An isoleucine just past a short loop was the hub of this site on a bacterial GNAT-family acetyltransferase, touched by all three CDRs of the starting nanobody. The structures and binding outcomes described here all came from computation, and none was measured.

Target sequence: MIQQNENGFSYLKGADILGEITFVPLASEQQIIADHTYVSPAARGQGIAKQLLDALAAYARENQVKIVPQCSYVQSMFDRHAEKYRDVIAGN

Starting nanobody: QVQLQESGGGLVQAGGSLRLSCAASGSTSSIRVTGWYRQAPGKEREFVAAIFSSGLLNYADSVKGRFTISRDNAKNTVYLQMNSLKPEDTAVYYCAVQVYVGGFTRYWGQGTQVTVSS

Computed backbone of the complex, before any changes:
Amino acid sequence: MIQQNENGFSYLKGADILGEITFVPLASEQQIIADHTYVSPAARGQGIAKQLLDALAAYARENQVKIVPQCSYVQSMFDRHAEKYRDVIAGN
Amino acid sequence: QVQLQESGGGLVQAGGSLRLSCAASGSTSSIRVTGWYRQAPGKEREFVAAIFSSGLLNYADSVKGRFTISRDNAKNTVYLQMNSLKPEDTAVYYCAVQVYVGGFTRYWGQGTQVTVSS
Repeated sequence: MIQQNENGFSYLKGADILGEITFVPLASEQQIIADHTYVSPAARGQGIAKQLLDALAAYARENQVKIVPQCSYVQSMFDRHAEKYRDVIAGN
Repeated sequence: QVQLQESGGGLVQAGGSLRLSCAASGSTSSIRVTGWYRQAPGKEREFVAAIFSSGLLNYADSVKGRFTISRDNAKNTVYLQMNSLKPEDTAVYYCAVQVYVGGFTRYWGQGTQVTVSS
């Protein structure tokens, strides 16, 4: 299951954290910097990173903030799937 | 590096209670989750309960309402209060932590035996 943390989201199974995505808030800019995405090597290939990014995108929509894609995974997904994430990509 | 010491196991009659302790030492500030697993003879190790650094609790369905996990941060100790014990709860109970230092690493305790007699 995906659990929201103070500045990110974690993908949990039992007592295992299988992946996480984190951000740094820039409240004065109405932005968050997506600075880290990690998936445990043993859990890769299960779409965990995509689920974490989708949770972050939903958070950004709910809180009316834009995402600055600092980490390489988020940069890649924003480049490849711009239509899906366009409303939350920081463009200012 | 995290070292774990379980305690509190023992023999108890069905319907009774036990409280397990998992004391952590070493680099404990990086602990993201502490959990309990158990393994009965001839069975695979199974998840019992977890407490995350965020405060989130997770329980296996078989123990919900009977077991409670809690944390004392001052003592770096996690507890498992086991109430309404059943013979099927008989197992070796293992404490485990997951830490994050450039990746997630799991450390295990040595286990403590819990035996529930009918």

Numbering runs sequentially along each chain and follows no antibody scheme. The isoleucine, target I17, lay against binder R32, F52, Q98 and F104. Binder V33, Y37, F47 and A50 gathered around A15 in the target's loop, while binder R32 and R106 formed salt bridges with target E20 and D16, respectively. Each variant was compared with the reference, the best design up to that point.

Y100→F removed the hydroxyl from a CDR3 tyrosine that hydrogen-bonded to target H36. Predicted affinity held about level, and the starting design remained the reference. The phenylalanine rested against target Y38 instead, so ring packing may have offset the missing bond.

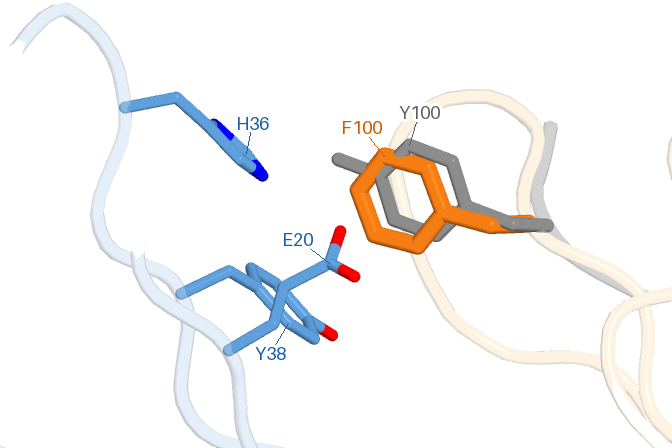
Y100→F is shown near target E20, H36 and Y38, with the old side chain gray, the new one orange and target residues blue. In every panel, a dashed line is a polar contact in that particular model; the text counts only contacts that most of the models share.

F52→K replaced a CDR2 ring that lay on target L12 and I17. Predicted affinity fell. The variant could not be placed reliably on the target, but a charged amine was plausibly a poor substitute for a ring covering aliphatic side chains.

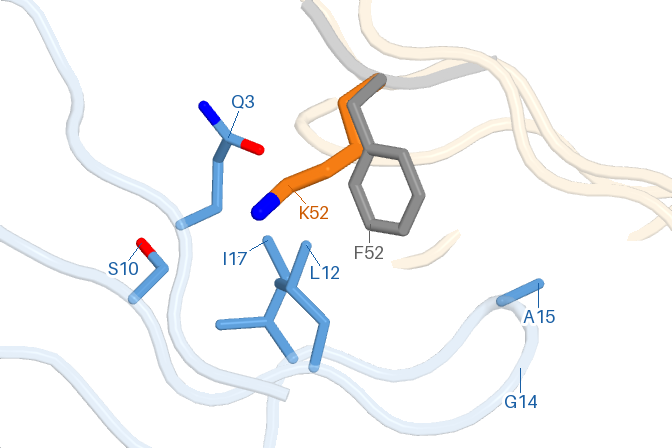
F52→K is overlaid on the reference pose, near target L12, A15 and I17.

L56→F + T105→E changed a CDR2 leucine touching target M1 and Q3, along with a CDR3 threonine that had no lasting target contact. The modelled interface improved, and this variant became the reference. F56 kept the leucine's partners and also reached target L12, while E105 found no steady partner. Binder Y100 traded its hydrogen bond to target H36 for packing on Y38. Broader nonpolar coverage by the new ring was a plausible cause, although this variant could not separate the replacements.

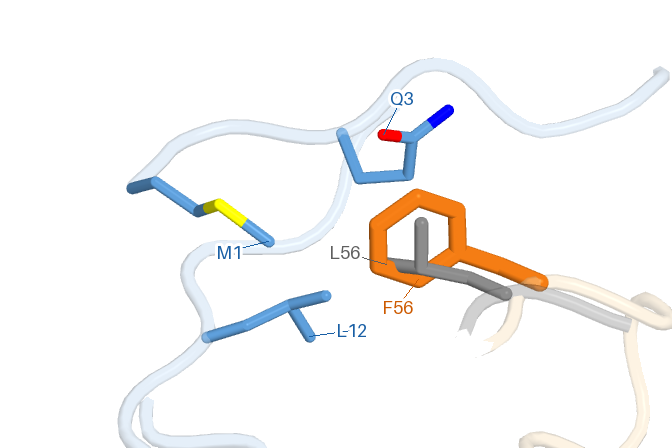
L56→F is shown with target M1, Q3 and L12.

V33→I + F56→Y enlarged a CDR1 valine, by then touching target A15 and I17, and added a hydroxyl to the ring on target M1, Q3 and L12. The result was a predicted loss. Y56 kept the same neighbors and I33 added target D16. CDR3 picked up contacts with target L18, G19 and H36, but binder F52 came away from I17. Either crowding at position 33 or added polarity at position 56 could have been responsible.

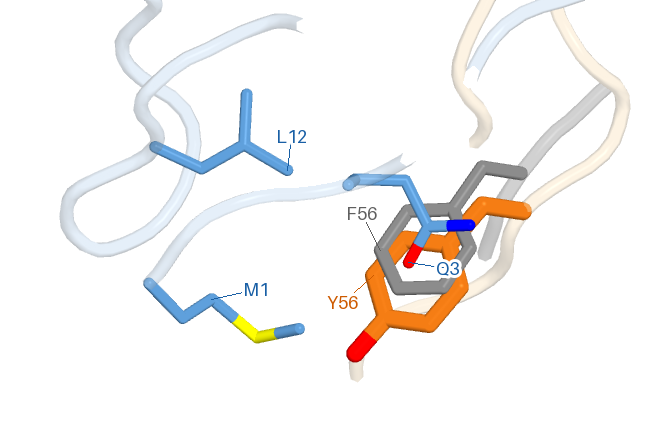
F56→Y is shown with target M1, Q3 and L12.

R32→W + F56→Y paired the same tyrosine with replacement of the CDR1 arginine that lay along target I17 and paired with E20. Predicted affinity decreased sharply. No dependable pose emerged. Tryptophan could not have preserved the salt bridge, but its share of the loss was unresolved.

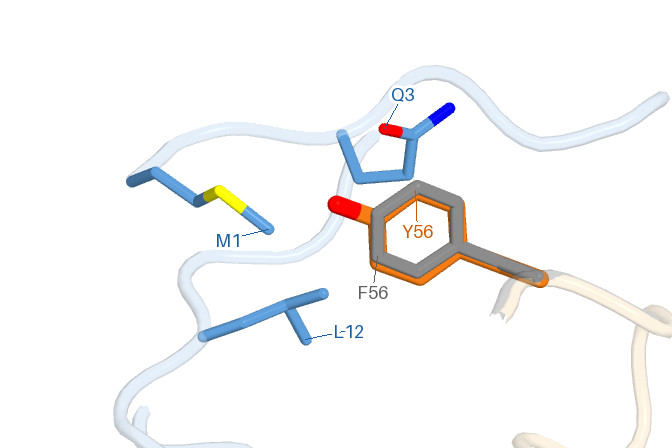
F56→Y is overlaid on the reference pose beside target M1, Q3 and L12.

Y100→D put a short acidic side chain in place of the ring leaning on target Y38. Predicted binding was essentially unchanged, and the reference stood. D100 sat near the like-charged target E20, and binder V33 lost touch with I17. These seemingly unfavorable changes did not explain the neutral result, though they suggested that the tyrosine had contributed little.

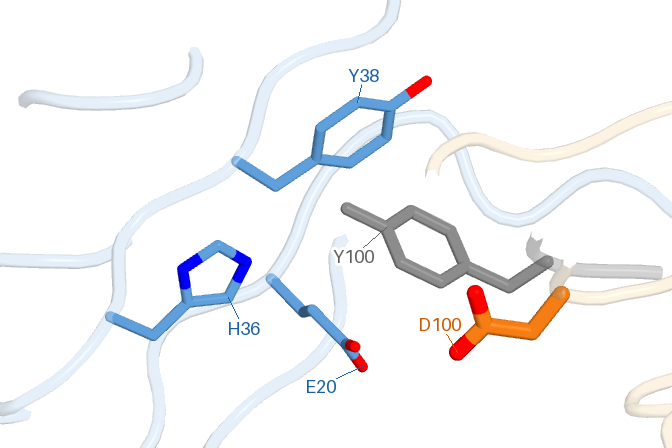
Y100→D is shown near target E20, H36 and Y38.

V33→M exchanged the compact valine on target A15 and I17 for a longer, flexible side chain. This was predicted to diminish binding. M33 only grazed those residues, binder Y37 and A50 lost target A15, and binder F47 lost target G14. Despite new contacts elsewhere, including binder S54 with target N5, the extra length appeared to have unseated the target's loop.

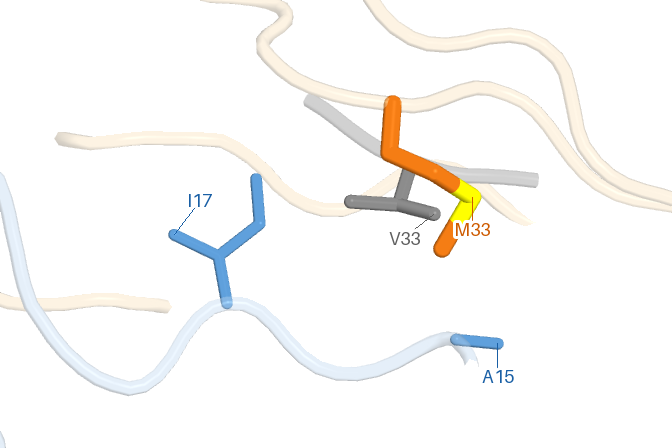
V33→M is shown beside target A15 and I17.

Y100→V + F104→L made two CDR3 aromatics aliphatic. Both had touched target Y38, and F104 also lay on I17. The modelled interface deteriorated. L104 retained both partners, whereas V100 made no persistent contact. Since position 100 had tolerated losing its ring to aspartate, the smaller surface at position 104 was a reasonable suspect, but it was not tested alone.

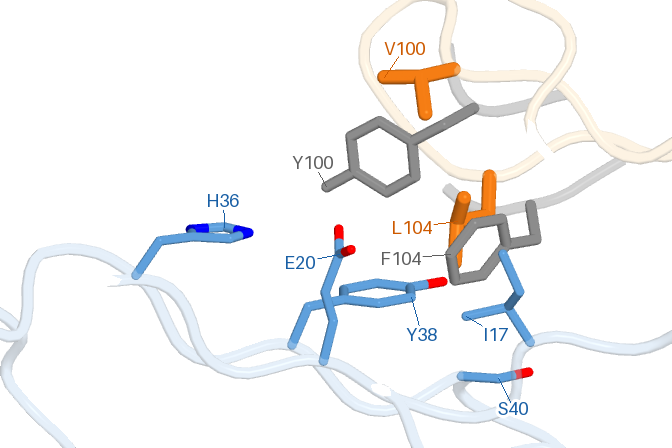
Y100→V + F104→L is shown with target I17, E20, H36 and Y38.

R32→P placed a rigid, uncharged residue where arginine had engaged target I17 and E20. Predicted affinity decreased. Proline still touched I17 but offered nothing to E20, which pointed to the lost salt bridge, although a constrained CDR1 backbone may also have mattered.

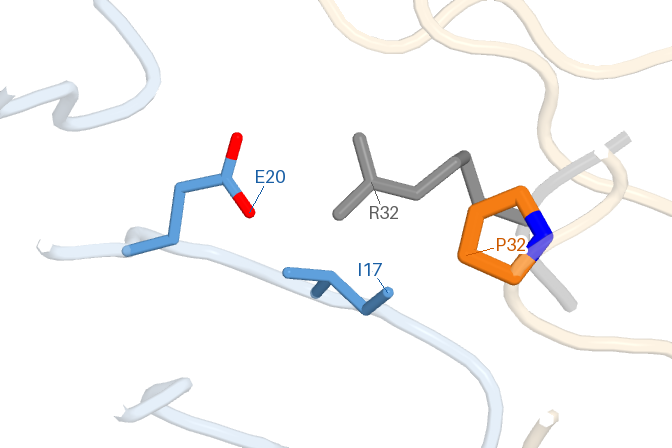
R32→P is shown with target I17 and E20.

F52→W + G103→Y enlarged the ring on target L12 and I17 and gave a side chain to a CDR3 glycine that only brushed target Y38. A large predicted loss followed. The complex had no well-defined arrangement to inspect. The indole may have been too bulky, or CDR3 may have needed glycine's flexibility.

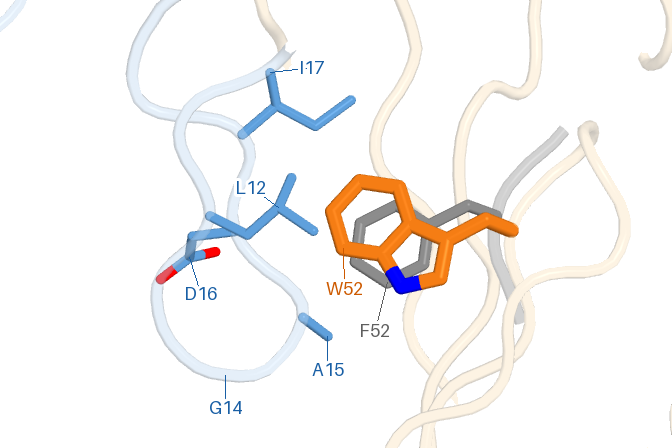
F52→W is shown near target L12, A15 and I17.

R32→W + V33→F put adjacent aromatics into CDR1, replacing the arginine on target I17 and E20 and the valine on A15 and I17. Predicted affinity fell steeply. No trustworthy pose was found, but the pair combined removal of a charge with extra bulk beside the target's loop, and each kind of change had already fared poorly alone.

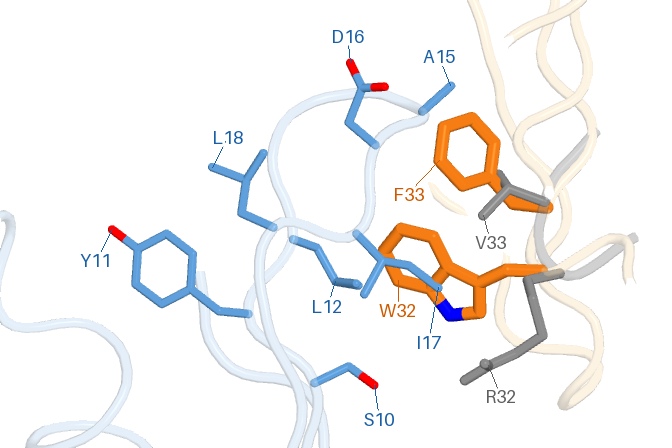
R32→W + V33→F is overlaid on the reference pose, near target L12, A15, D16 and I17.

R106→K changed the CDR3 arginine that formed a salt bridge with target D16 and a hydrogen bond to the backbone of A15. Predicted affinity rose, and K106 joined F56 and E105 in the reference. Lysine gave up the backbone bond but kept the salt bridge and settled against D16. Its slimmer tip may have allowed a closer fit to the aspartate.

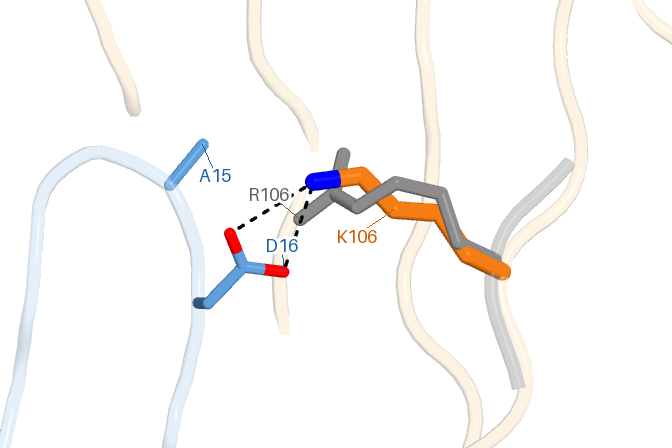
R106→K is shown with target A15 and D16.

F56→L restored the original leucine in place of the ring spanning target M1, Q3 and L12. The modelled interface deteriorated. Leucine reached only Q3. Because E105 stayed in place, this variant isolated position 56 and supported the idea that the ring's reach to M1 and L12 lay behind the earlier predicted gain.

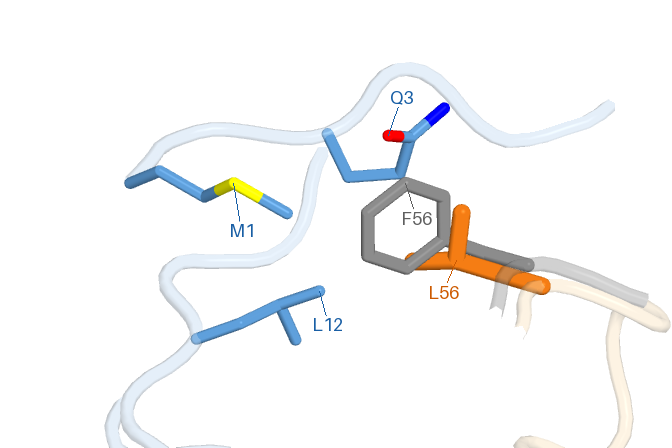
F56→L is shown beside target M1, Q3 and L12.

A50→Y introduced a large ring where a CDR2 methyl group met target A15. The replacement was predicted to diminish binding greatly. Y50 still touched A15, but binder V33 lost that contact, F56 left target M1 and L12, and F52 picked up target N5 and S10. The tyrosine probably acted as a wedge in a space suited to alanine.

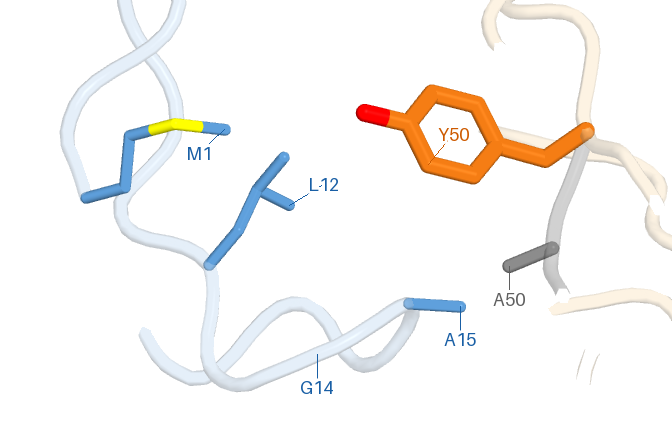
A50→Y is shown with target M1, L12, G14 and A15.

R32→L + F56→L substituted leucine for both the arginine on target I17 and E20 and the ring on target M1, Q3 and L12. The predicted loss was large. L32 kept I17 without the salt bridge, L56 missed L12, and binder Y100 slipped off target Y38. F56→L alone had cost less against the same reference, so removing the arginine, and probably its charge pairing, appeared to add a separate penalty.

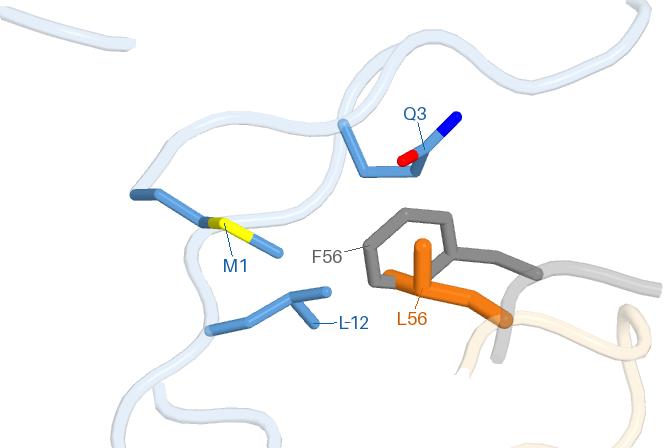
F56→L, from the paired replacement, is shown with target M1, Q3 and L12.

Y100→W widened the CDR3 ring resting on target Y38. Predicted affinity increased, and the variant became the reference. W100 lay against both H36 and Y38 of the target. As phenylalanine and aspartate had made little difference, the broad indole seemed to supply packing that smaller residues could not.

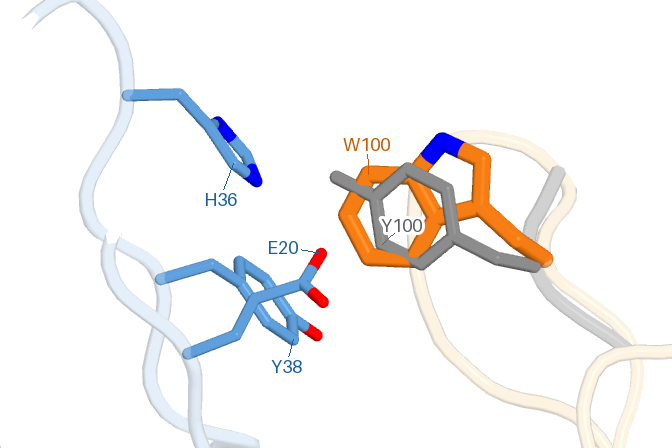
Y100→W is shown near target E20, H36 and Y38.

The best design overall carried L56→F + Y100→W + T105→E + R106→K. It showed a large predicted gain over the start, with moderate confidence in its modelled interface.

Its sequence: QVQLQESGGGLVQAGGSLRLSCAASGSTSSIRVTGWYRQAPGKEREFVAAIFSSGFLNYADSVKGRFTISRDNAKNTVYLQMNSLKPEDTAVYYCAVQVWVGGFEKYWGQGTQVTVSS

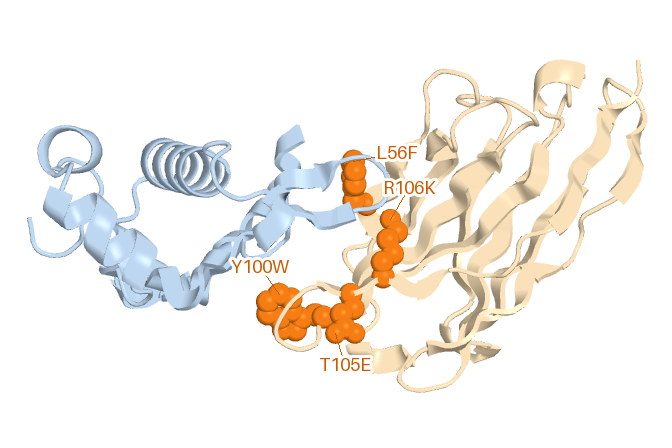
The whole final complex is shown with the target pale blue, the binder pale orange and side chains that differ from the start as orange spheres.

The predictions favored a binder that fitted closely around the target from G14 to I17. That meant small side chains at binder V33 and A50, with phenylalanine at position 52 over target L12 and I17 and at position 56 over M1, Q3 and L12. Binder F104 covered target I17 and Y38, though the need for its ring was not isolated. Binder Y37, N58 and Q98 hydrogen-bonded to the target backbone in the final model, and F47 lay against the loop, but none of these was varied.

The models also preferred positive charges opposite the target's acids, with arginine at position 32 for E20 and lysine at position 106 for D16. Position 100 was tolerant but did best with tryptophan across target H36 and Y38, while E105 had no demonstrated role. On this computed evidence, the changes to avoid were added bulk at positions 33 and 50, an uncharged residue at 32, lysine at 52, and shrinking the ring at 56 to leucine.